Interviewer: What chemical problem does this site pose?

Designer: A binder has to cover a largely hydrophobic surface, built from helices and a loop at the start of the chain, while accommodating the polar groups scattered across it. The target is a bromodomain-containing protein from Rotaria sp. Silwood2, possibly just one domain of it, and the binder is a nanobody. Every structure and outcome here comes from computational prediction, with no laboratory measurement behind it.

Interviewer: The target sequence is: MAWPFQKPVDIKDVPNYYSIIKDPMDLTTLKTKVMNSKFKTICDYIRDVNKIFNNCRQFNPINSTFSQCANVVDNYFRQLLENLMIKDYN

The starting nanobody is: QVQLQESGGGSVQAGGSLKLSCAASGRILAILEMGWFRQAPGQDREFVATILINGNTFYADSVKGRFTISRDNAKNTGYLQMNSLKPEDTAVYYCAALIVELGPGLLLDVYWGQGTQVTVSS

The two are predicted to dock like this:
Amino acid sequence: MAWPFQKPVDIKDVPNYYSIIKDPMDLTTLKTKVMNSKFKTICDYIRDVNKIFNNCRQFNPINSTFSQCANVVDNYFRQLLENLMIKDYN
Amino acid sequence: QVQLQESGGGSVQAGGSLKLSCAASGRILAILEMGWFRQAPGQDREFVATILINGNTFYADSVKGRFTISRDNAKNTGYLQMNSLKPEDTAVYYCAALIVELGPGLLLDVYWGQGTQVTVSS
């Protein structure tokens, strides 16, 4: 259920979202920042990706479908990063 | 560019079966999640089913026990097997996928297909 990450949360749809989430991020905002060369390092990009997953788990109950999907996606994204770092050292 | 293409839609009588396919193409490093949504005339798009890269599946209550989602990672393709179809299942079915693609870094985004019509007659 990654579709809630696609756009900024609309306050009309989820009125209390921004009272809970103080550092919002979404895939559309992320892509726009990449297209506009707003990231100076790969680490800055990864920090914004992590916000998407962390915000989902903070806002939604731990056993919800949204939080379960965020955990799986985050884990596999992290594995991809580790594989790249291992190749760089080898 | 990453693109999703649905196929397998069509017309069947109630009680029949259809199998939808969603093929992803482009510079794909990984597909973290693939899913199906549907939209009937005059209604909002609704979630149908999703499958995560680890094999975990989730279904809308209205389709549990009748629909089965699967994926073939070697082909970058997802499938939706639809059994015991009802007239209420009539809709345009959209594939969506959360994809990591190779770009200036790892690009994470959601892609949508153009949709395929499923019509179930009484």

Numbering is sequential along each chain, with no antibody scheme, and each mutant is compared with the best design so far, the parent sequence. What happens with p.Ile53Trp and p.Phe58Met together?

Designer: The modelled interface deteriorates sharply. In this CDR2 loop, Ile53 lies against target Tyr76, and Phe58 against target Thr65 and Cys69. The mutant has no reliable placement on the target, so I cannot describe new contacts or blame either swap.

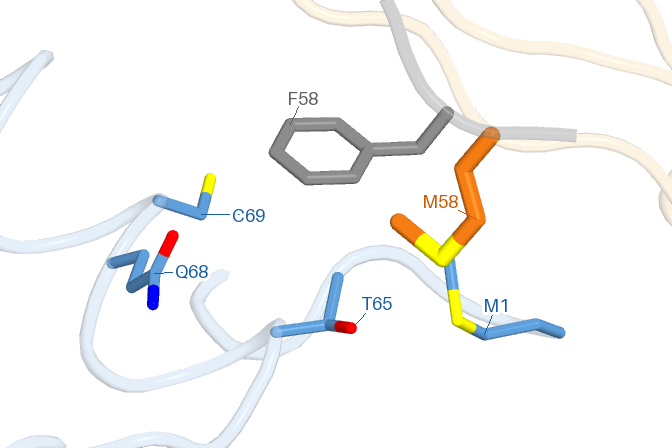
The p.Phe58Met swap near target Met1, Thr65, Gln68 and Cys69, with the old side chain gray, the new one orange and target residues blue. The close-ups each come from a single predicted structure, whose polar contacts are dashed; some don't hold up in repeat predictions, and the text doesn't count them.

Interviewer: And p.Ile53Leu with p.Phe58Leu?

Designer: That pair is strongly disfavored by the calculation, and again the binding geometry is uncertain. Both positions stay hydrophobic, which suggests that shape matters at one or both.

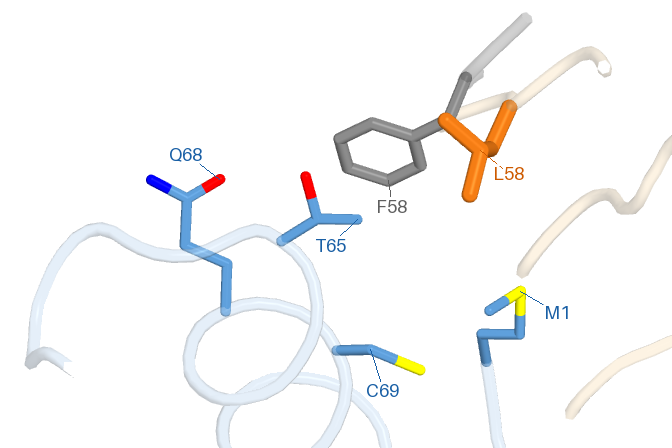
The p.Phe58Leu swap beside target Met1, Thr65, Gln68 and Cys69.

Interviewer: How about p.Leu29His with p.Asn56Trp?

Designer: The modelled interface is about level, so the parent sequence stays. In CDR1, histidine rests against target Leu80 as leucine does. In CDR2, tryptophan leans on target Val72, which asparagine only grazes, but the added contact brings no net gain.

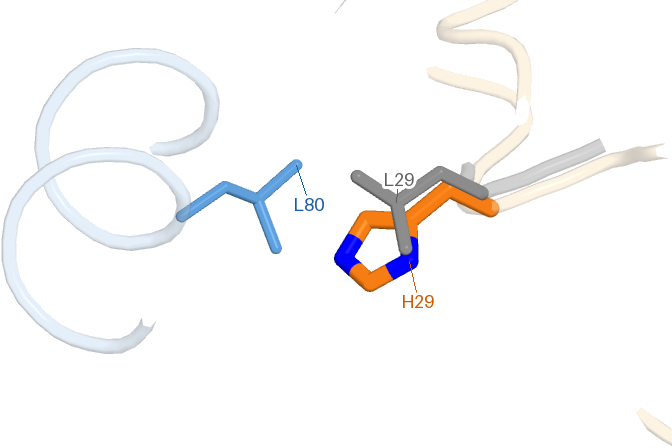
The p.Leu29His swap next to target Leu80.

Interviewer: What does p.Gly105Arg do?

Designer: It is predicted to bind better, and it enters the parent sequence. Gly105 in CDR3 only brushes target Ile42. Arginine reaches target Val34, lying against it and hydrogen bonding to its backbone, plausibly a good use of a long chain with a donor at its tip. Binder Ala30 also meets target Leu80, though binder Leu106 leaves target Leu81.

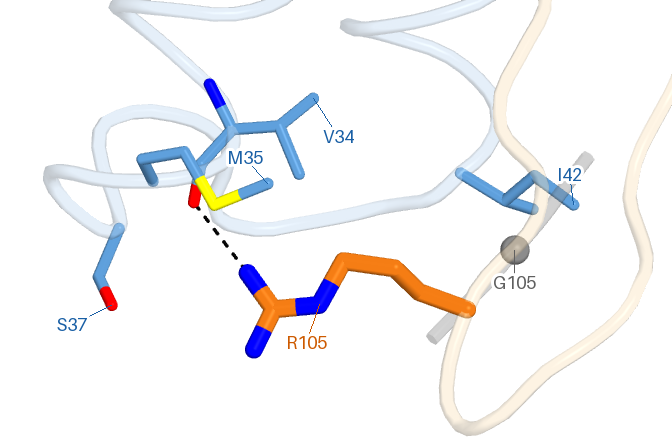
The p.Gly105Arg swap with target Val34, Met35, Ser37 and Ile42.

Interviewer: What about p.Asn54Ser?

Designer: That swap is expected to hurt. Asn54 in CDR2 sits against target Val72 and Tyr76, while serine seems too short to do more than skim them. Binder Glu33 also loses its hydrogen bond to the backbone of target Met1.

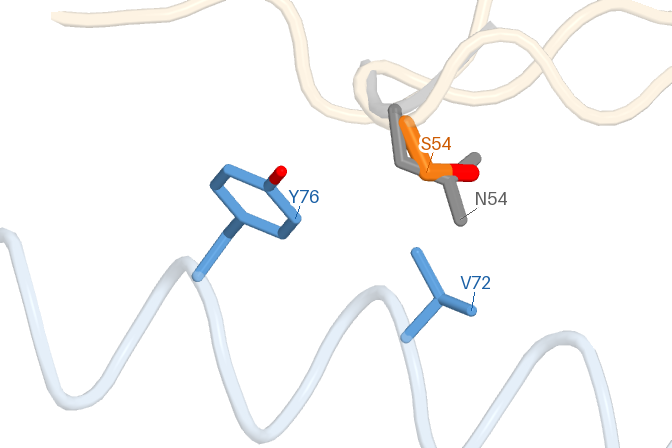
The p.Asn54Ser swap near target Val72 and Tyr76.

Interviewer: And p.Ile53Leu alone?

Designer: The modelled interface deteriorates. Both side chains touch target Tyr76, so the contacts do not explain it. Isoleucine's branch near the backbone may suit the loop better.

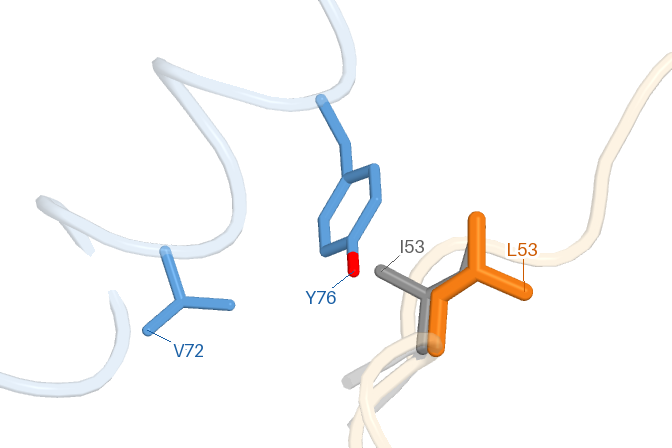
The p.Ile53Leu swap beside target Val72 and Tyr76.

Interviewer: How does p.Leu108Glu fare?

Designer: It is predicted to bind far worse. Leu108 in CDR3 nestles against target Leu27, and its backbone hydrogen bonds to target Tyr45. The mutant has no dependable pose, but burying a carboxylate in such nonpolar surroundings would probably be costly.

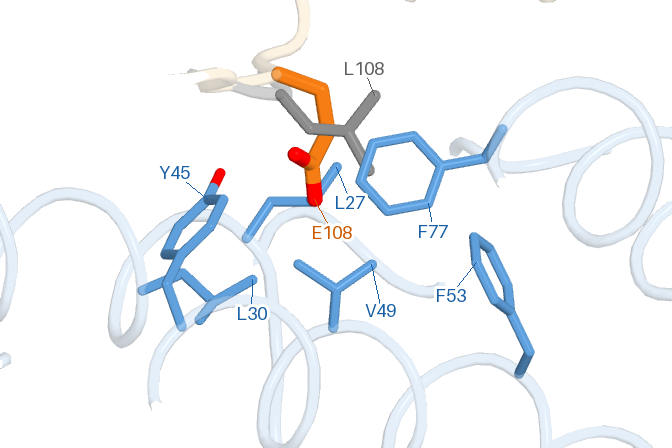
The p.Leu108Glu swap, laid onto the earlier design's pose, among target Leu27, Leu30, Tyr45, Val49, Phe53 and Phe77.

Interviewer: What comes of p.Leu52Phe?

Designer: The calculation disfavors it. Phenylalanine keeps this CDR2 position's contacts with target Cys69 and Val72, but binder Phe58 loses target Cys69 and binder Val100 loses target Phe77. The larger ring may nudge the surrounding interface out of place.

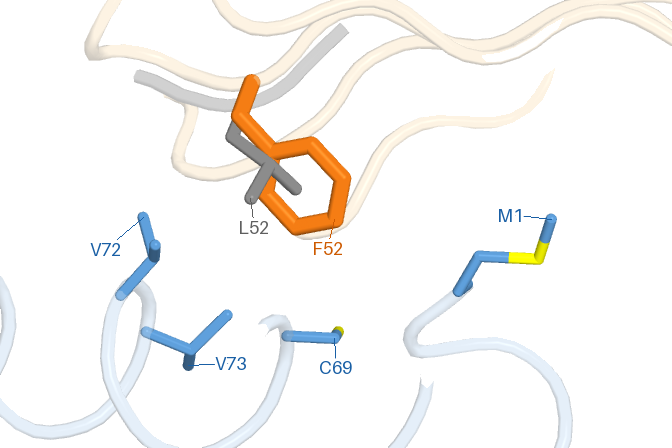
The p.Leu52Phe swap with target Met1, Cys69, Val72 and Val73.

Interviewer: And p.Ala96Leu?

Designer: It is expected to hurt. At the base of CDR3, either residue touches target Trp3. With leucine, however, binder Arg105 loses its bond to target Val34, and binder Leu106 comes off target Phe77. I infer that the extra bulk shifts the loop.

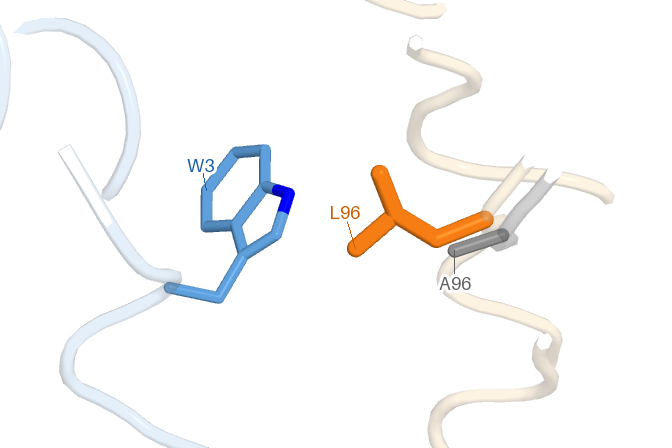
The p.Ala96Leu swap against target Trp3.

Interviewer: What is the outcome for p.Phe58Asn?

Designer: This mutant is predicted to bind worse. The ring covers target Thr65 and Cys69, whereas asparagine hardly reaches Thr65. Binder Glu33 and Arg105 also lose hydrogen bonds to the backbone of target Met1 and Val34, respectively. A broad side chain here may steady the whole pose.

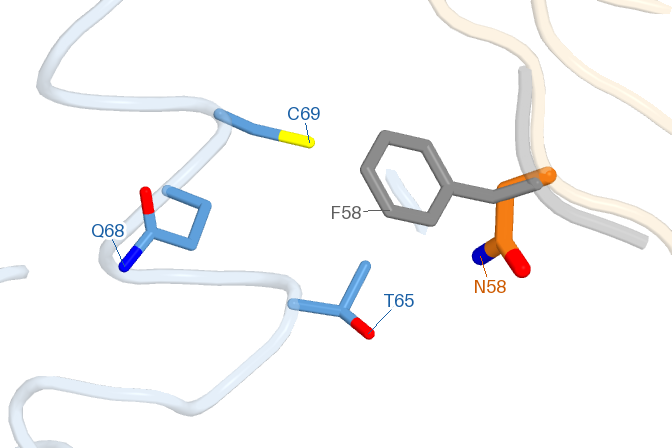
The p.Phe58Asn swap near target Thr65, Gln68 and Cys69.

Interviewer: How about p.Glu33Met?

Designer: The modelled interface improves greatly, and the swap joins the parent sequence. Glu33 in CDR1 hydrogen bonds to the backbone of target Met1 and Ala2 and touches target Trp3. Methionine gives up those bonds, keeps Trp3 and adds target Cys69 and Val73. Binder Thr50 also gains a hydrogen bond to target Trp3. A flexible nonpolar chain likely suits this recess better than a charge that must shed its water.

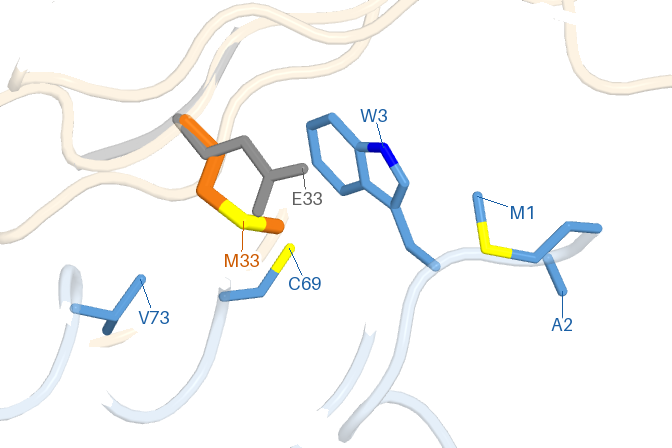
The p.Glu33Met swap among target Met1, Ala2, Trp3, Cys69 and Val73.

Interviewer: What about p.Leu107Asn with p.Val110Thr?

Designer: The pair is favored by the calculation, and both are carried forward. In CDR3, position 107 is marginal to the interface before and after. Val110 touches target Trp3, while threonine, similar in shape but bearing a hydroxyl, contacts and hydrogen bonds to both Trp3 and target Gln6. Binder Thr50 lets go of Trp3, and binder Leu108 gains target Val49. The new bonds are an appealing explanation, but neither swap is tested alone.

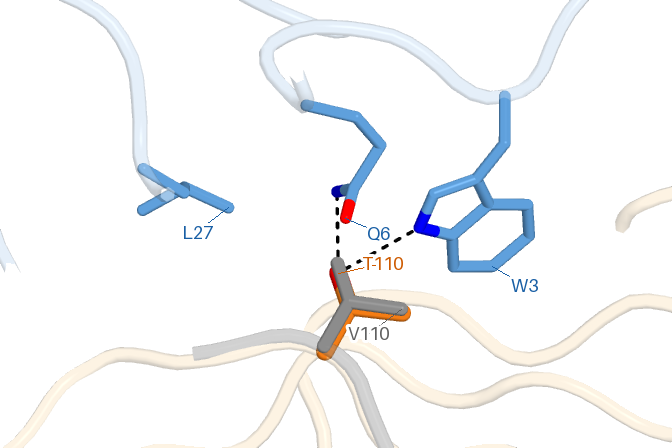
The p.Val110Thr swap with target Trp3, Gln6 and Leu27.

Interviewer: And p.Phe58Leu with p.Leu106Arg?

Designer: They are expected to hurt badly. Position 58 keeps target Thr65 but trades target Gln68 for Met1. In CDR3, Leu106 lies against target Ile42 and Phe77, while arginine meets target Leu84 instead. Binder Met33 and Leu108 also lose target Cys69 and Val49, respectively. Losing the ring, putting a charge on a greasy patch, or both could be responsible.

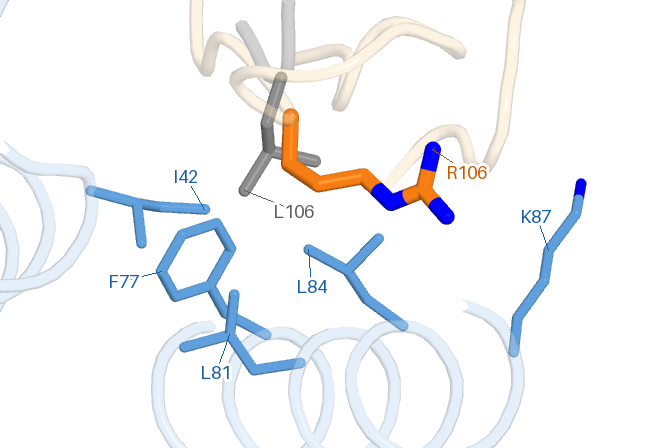
The p.Leu106Arg swap near target Ile42, Phe77, Leu81, Leu84 and Lys87.

Interviewer: What does p.Leu108Val do?

Designer: The modelled interface is essentially unchanged, and the parent sequence keeps leucine. Valine retains the backbone bond to target Tyr45 and the contact with target Val49, exchanging target Leu27 for Phe77. Set beside glutamate, this suggests that nonpolar character matters more here than exact size.

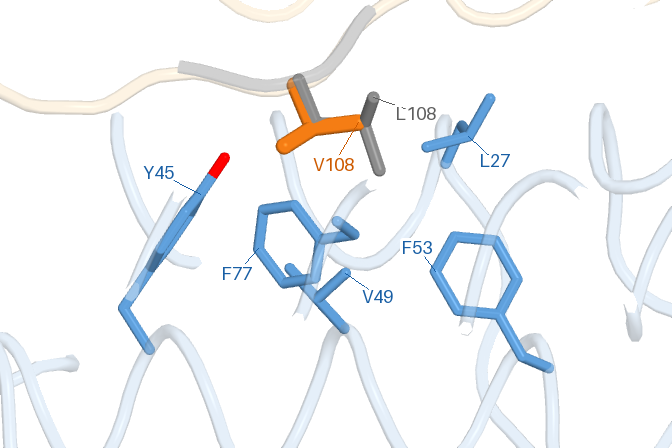
The p.Leu108Val swap among target Leu27, Tyr45, Val49, Phe53 and Phe77.

Interviewer: How do p.Leu32Thr and p.Leu52Gly fare together?

Designer: The mutant is predicted to bind much worse. Threonine in CDR1 still touches target Val73, but glycine at 52 abandons target Cys69 and Val72, and nearby binder Asn54 loses target Tyr76. An unfilled gap is a plausible cause, though threonine's polarity could contribute.

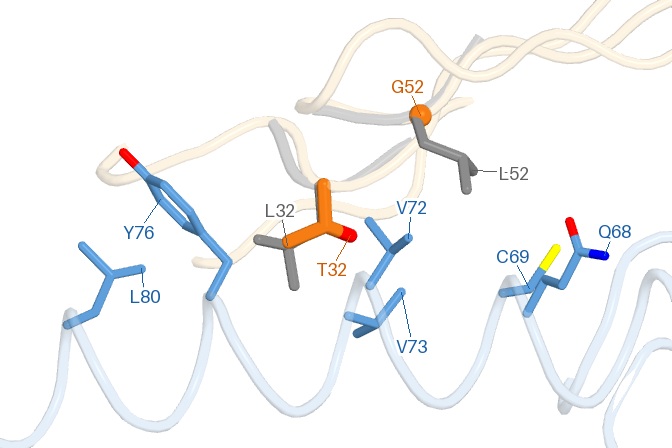
The p.Leu32Thr and p.Leu52Gly swaps with target Gln68, Cys69, Val72, Val73, Tyr76 and Leu80.

Interviewer: And p.Gly35Ile with p.Thr50Ile?

Designer: The calculation strongly disfavors them. At the end of CDR1, isoleucine presses on target Trp3, which glycine only grazes. Position 50 in CDR2 stays peripheral, shifting from target Met1 and Trp3 toward Cys69. Binder Met33 loses target Pro4, and binder Thr110 loses its close fit against target Gln6. Crowding around Trp3 may be the trouble, but the swaps cannot be separated.

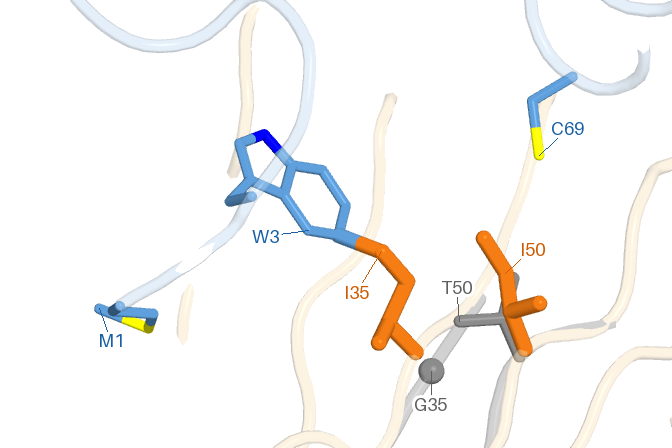
The p.Thr50Ile and p.Gly35Ile swaps near target Met1, Trp3 and Cys69.

Interviewer: Which design comes out best overall?

Designer: The one carrying p.Glu33Met, p.Gly105Arg, p.Leu107Asn and p.Val110Thr. It is predicted to bind far better than the starting nanobody, with a confidently modelled interface.

Its sequence is: QVQLQESGGGSVQAGGSLKLSCAASGRILAILMMGWFRQAPGQDREFVATILINGNTFYADSVKGRFTISRDNAKNTGYLQMNSLKPEDTAVYYCAALIVELGPRLNLDTYWGQGTQVTVSS

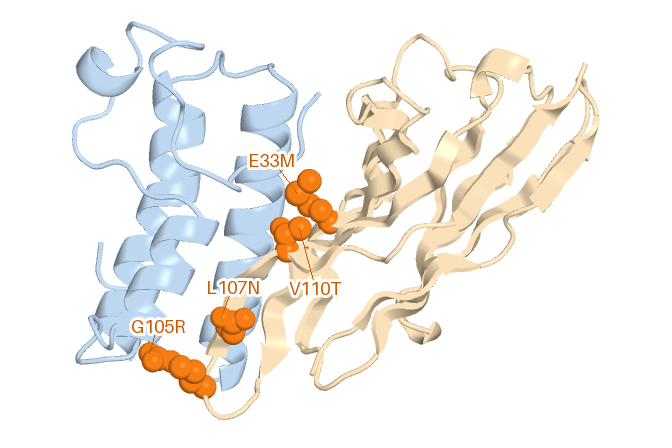
The whole final complex, with the target pale blue, the binder pale orange and side chains that differ from the start as orange spheres.

Interviewer: So what does this target want from a binder?

Designer: The predictions favor a snug, mostly nonpolar face around target Trp3 and along the helix running from Cys69 to Leu80. Methionine at binder position 33 bridges the two, with Phe37, Trp112 and a small Ala96 also surrounding Trp3. In CDR2, they favor leucine at 52, isoleucine at 53, asparagine over serine at 54 and phenylalanine at 58. In CDR3, position 108 suits leucine or valine, with its backbone bonded to target Tyr45, and Leu106 covers target Ile42 and Phe77.

Polar groups appear to fit where they have partners: binder Asp109 forms a salt bridge with target Lys31, and Thr110, favored together with Asn107, bonds to target Trp3 and Gln6. Arginine is favored at 105, although its bond to target Val34 does not persist in the final model.

The predictions argue against glutamate at binder positions 33 and 108, extra bulk at 52 or 96, and shorter side chains at 54 or 58. Arginine at 106, threonine at 32, glycine at 52, tryptophan at 53 and isoleucine at 35 or 50 also merit caution, though each is disfavored only as part of a pair.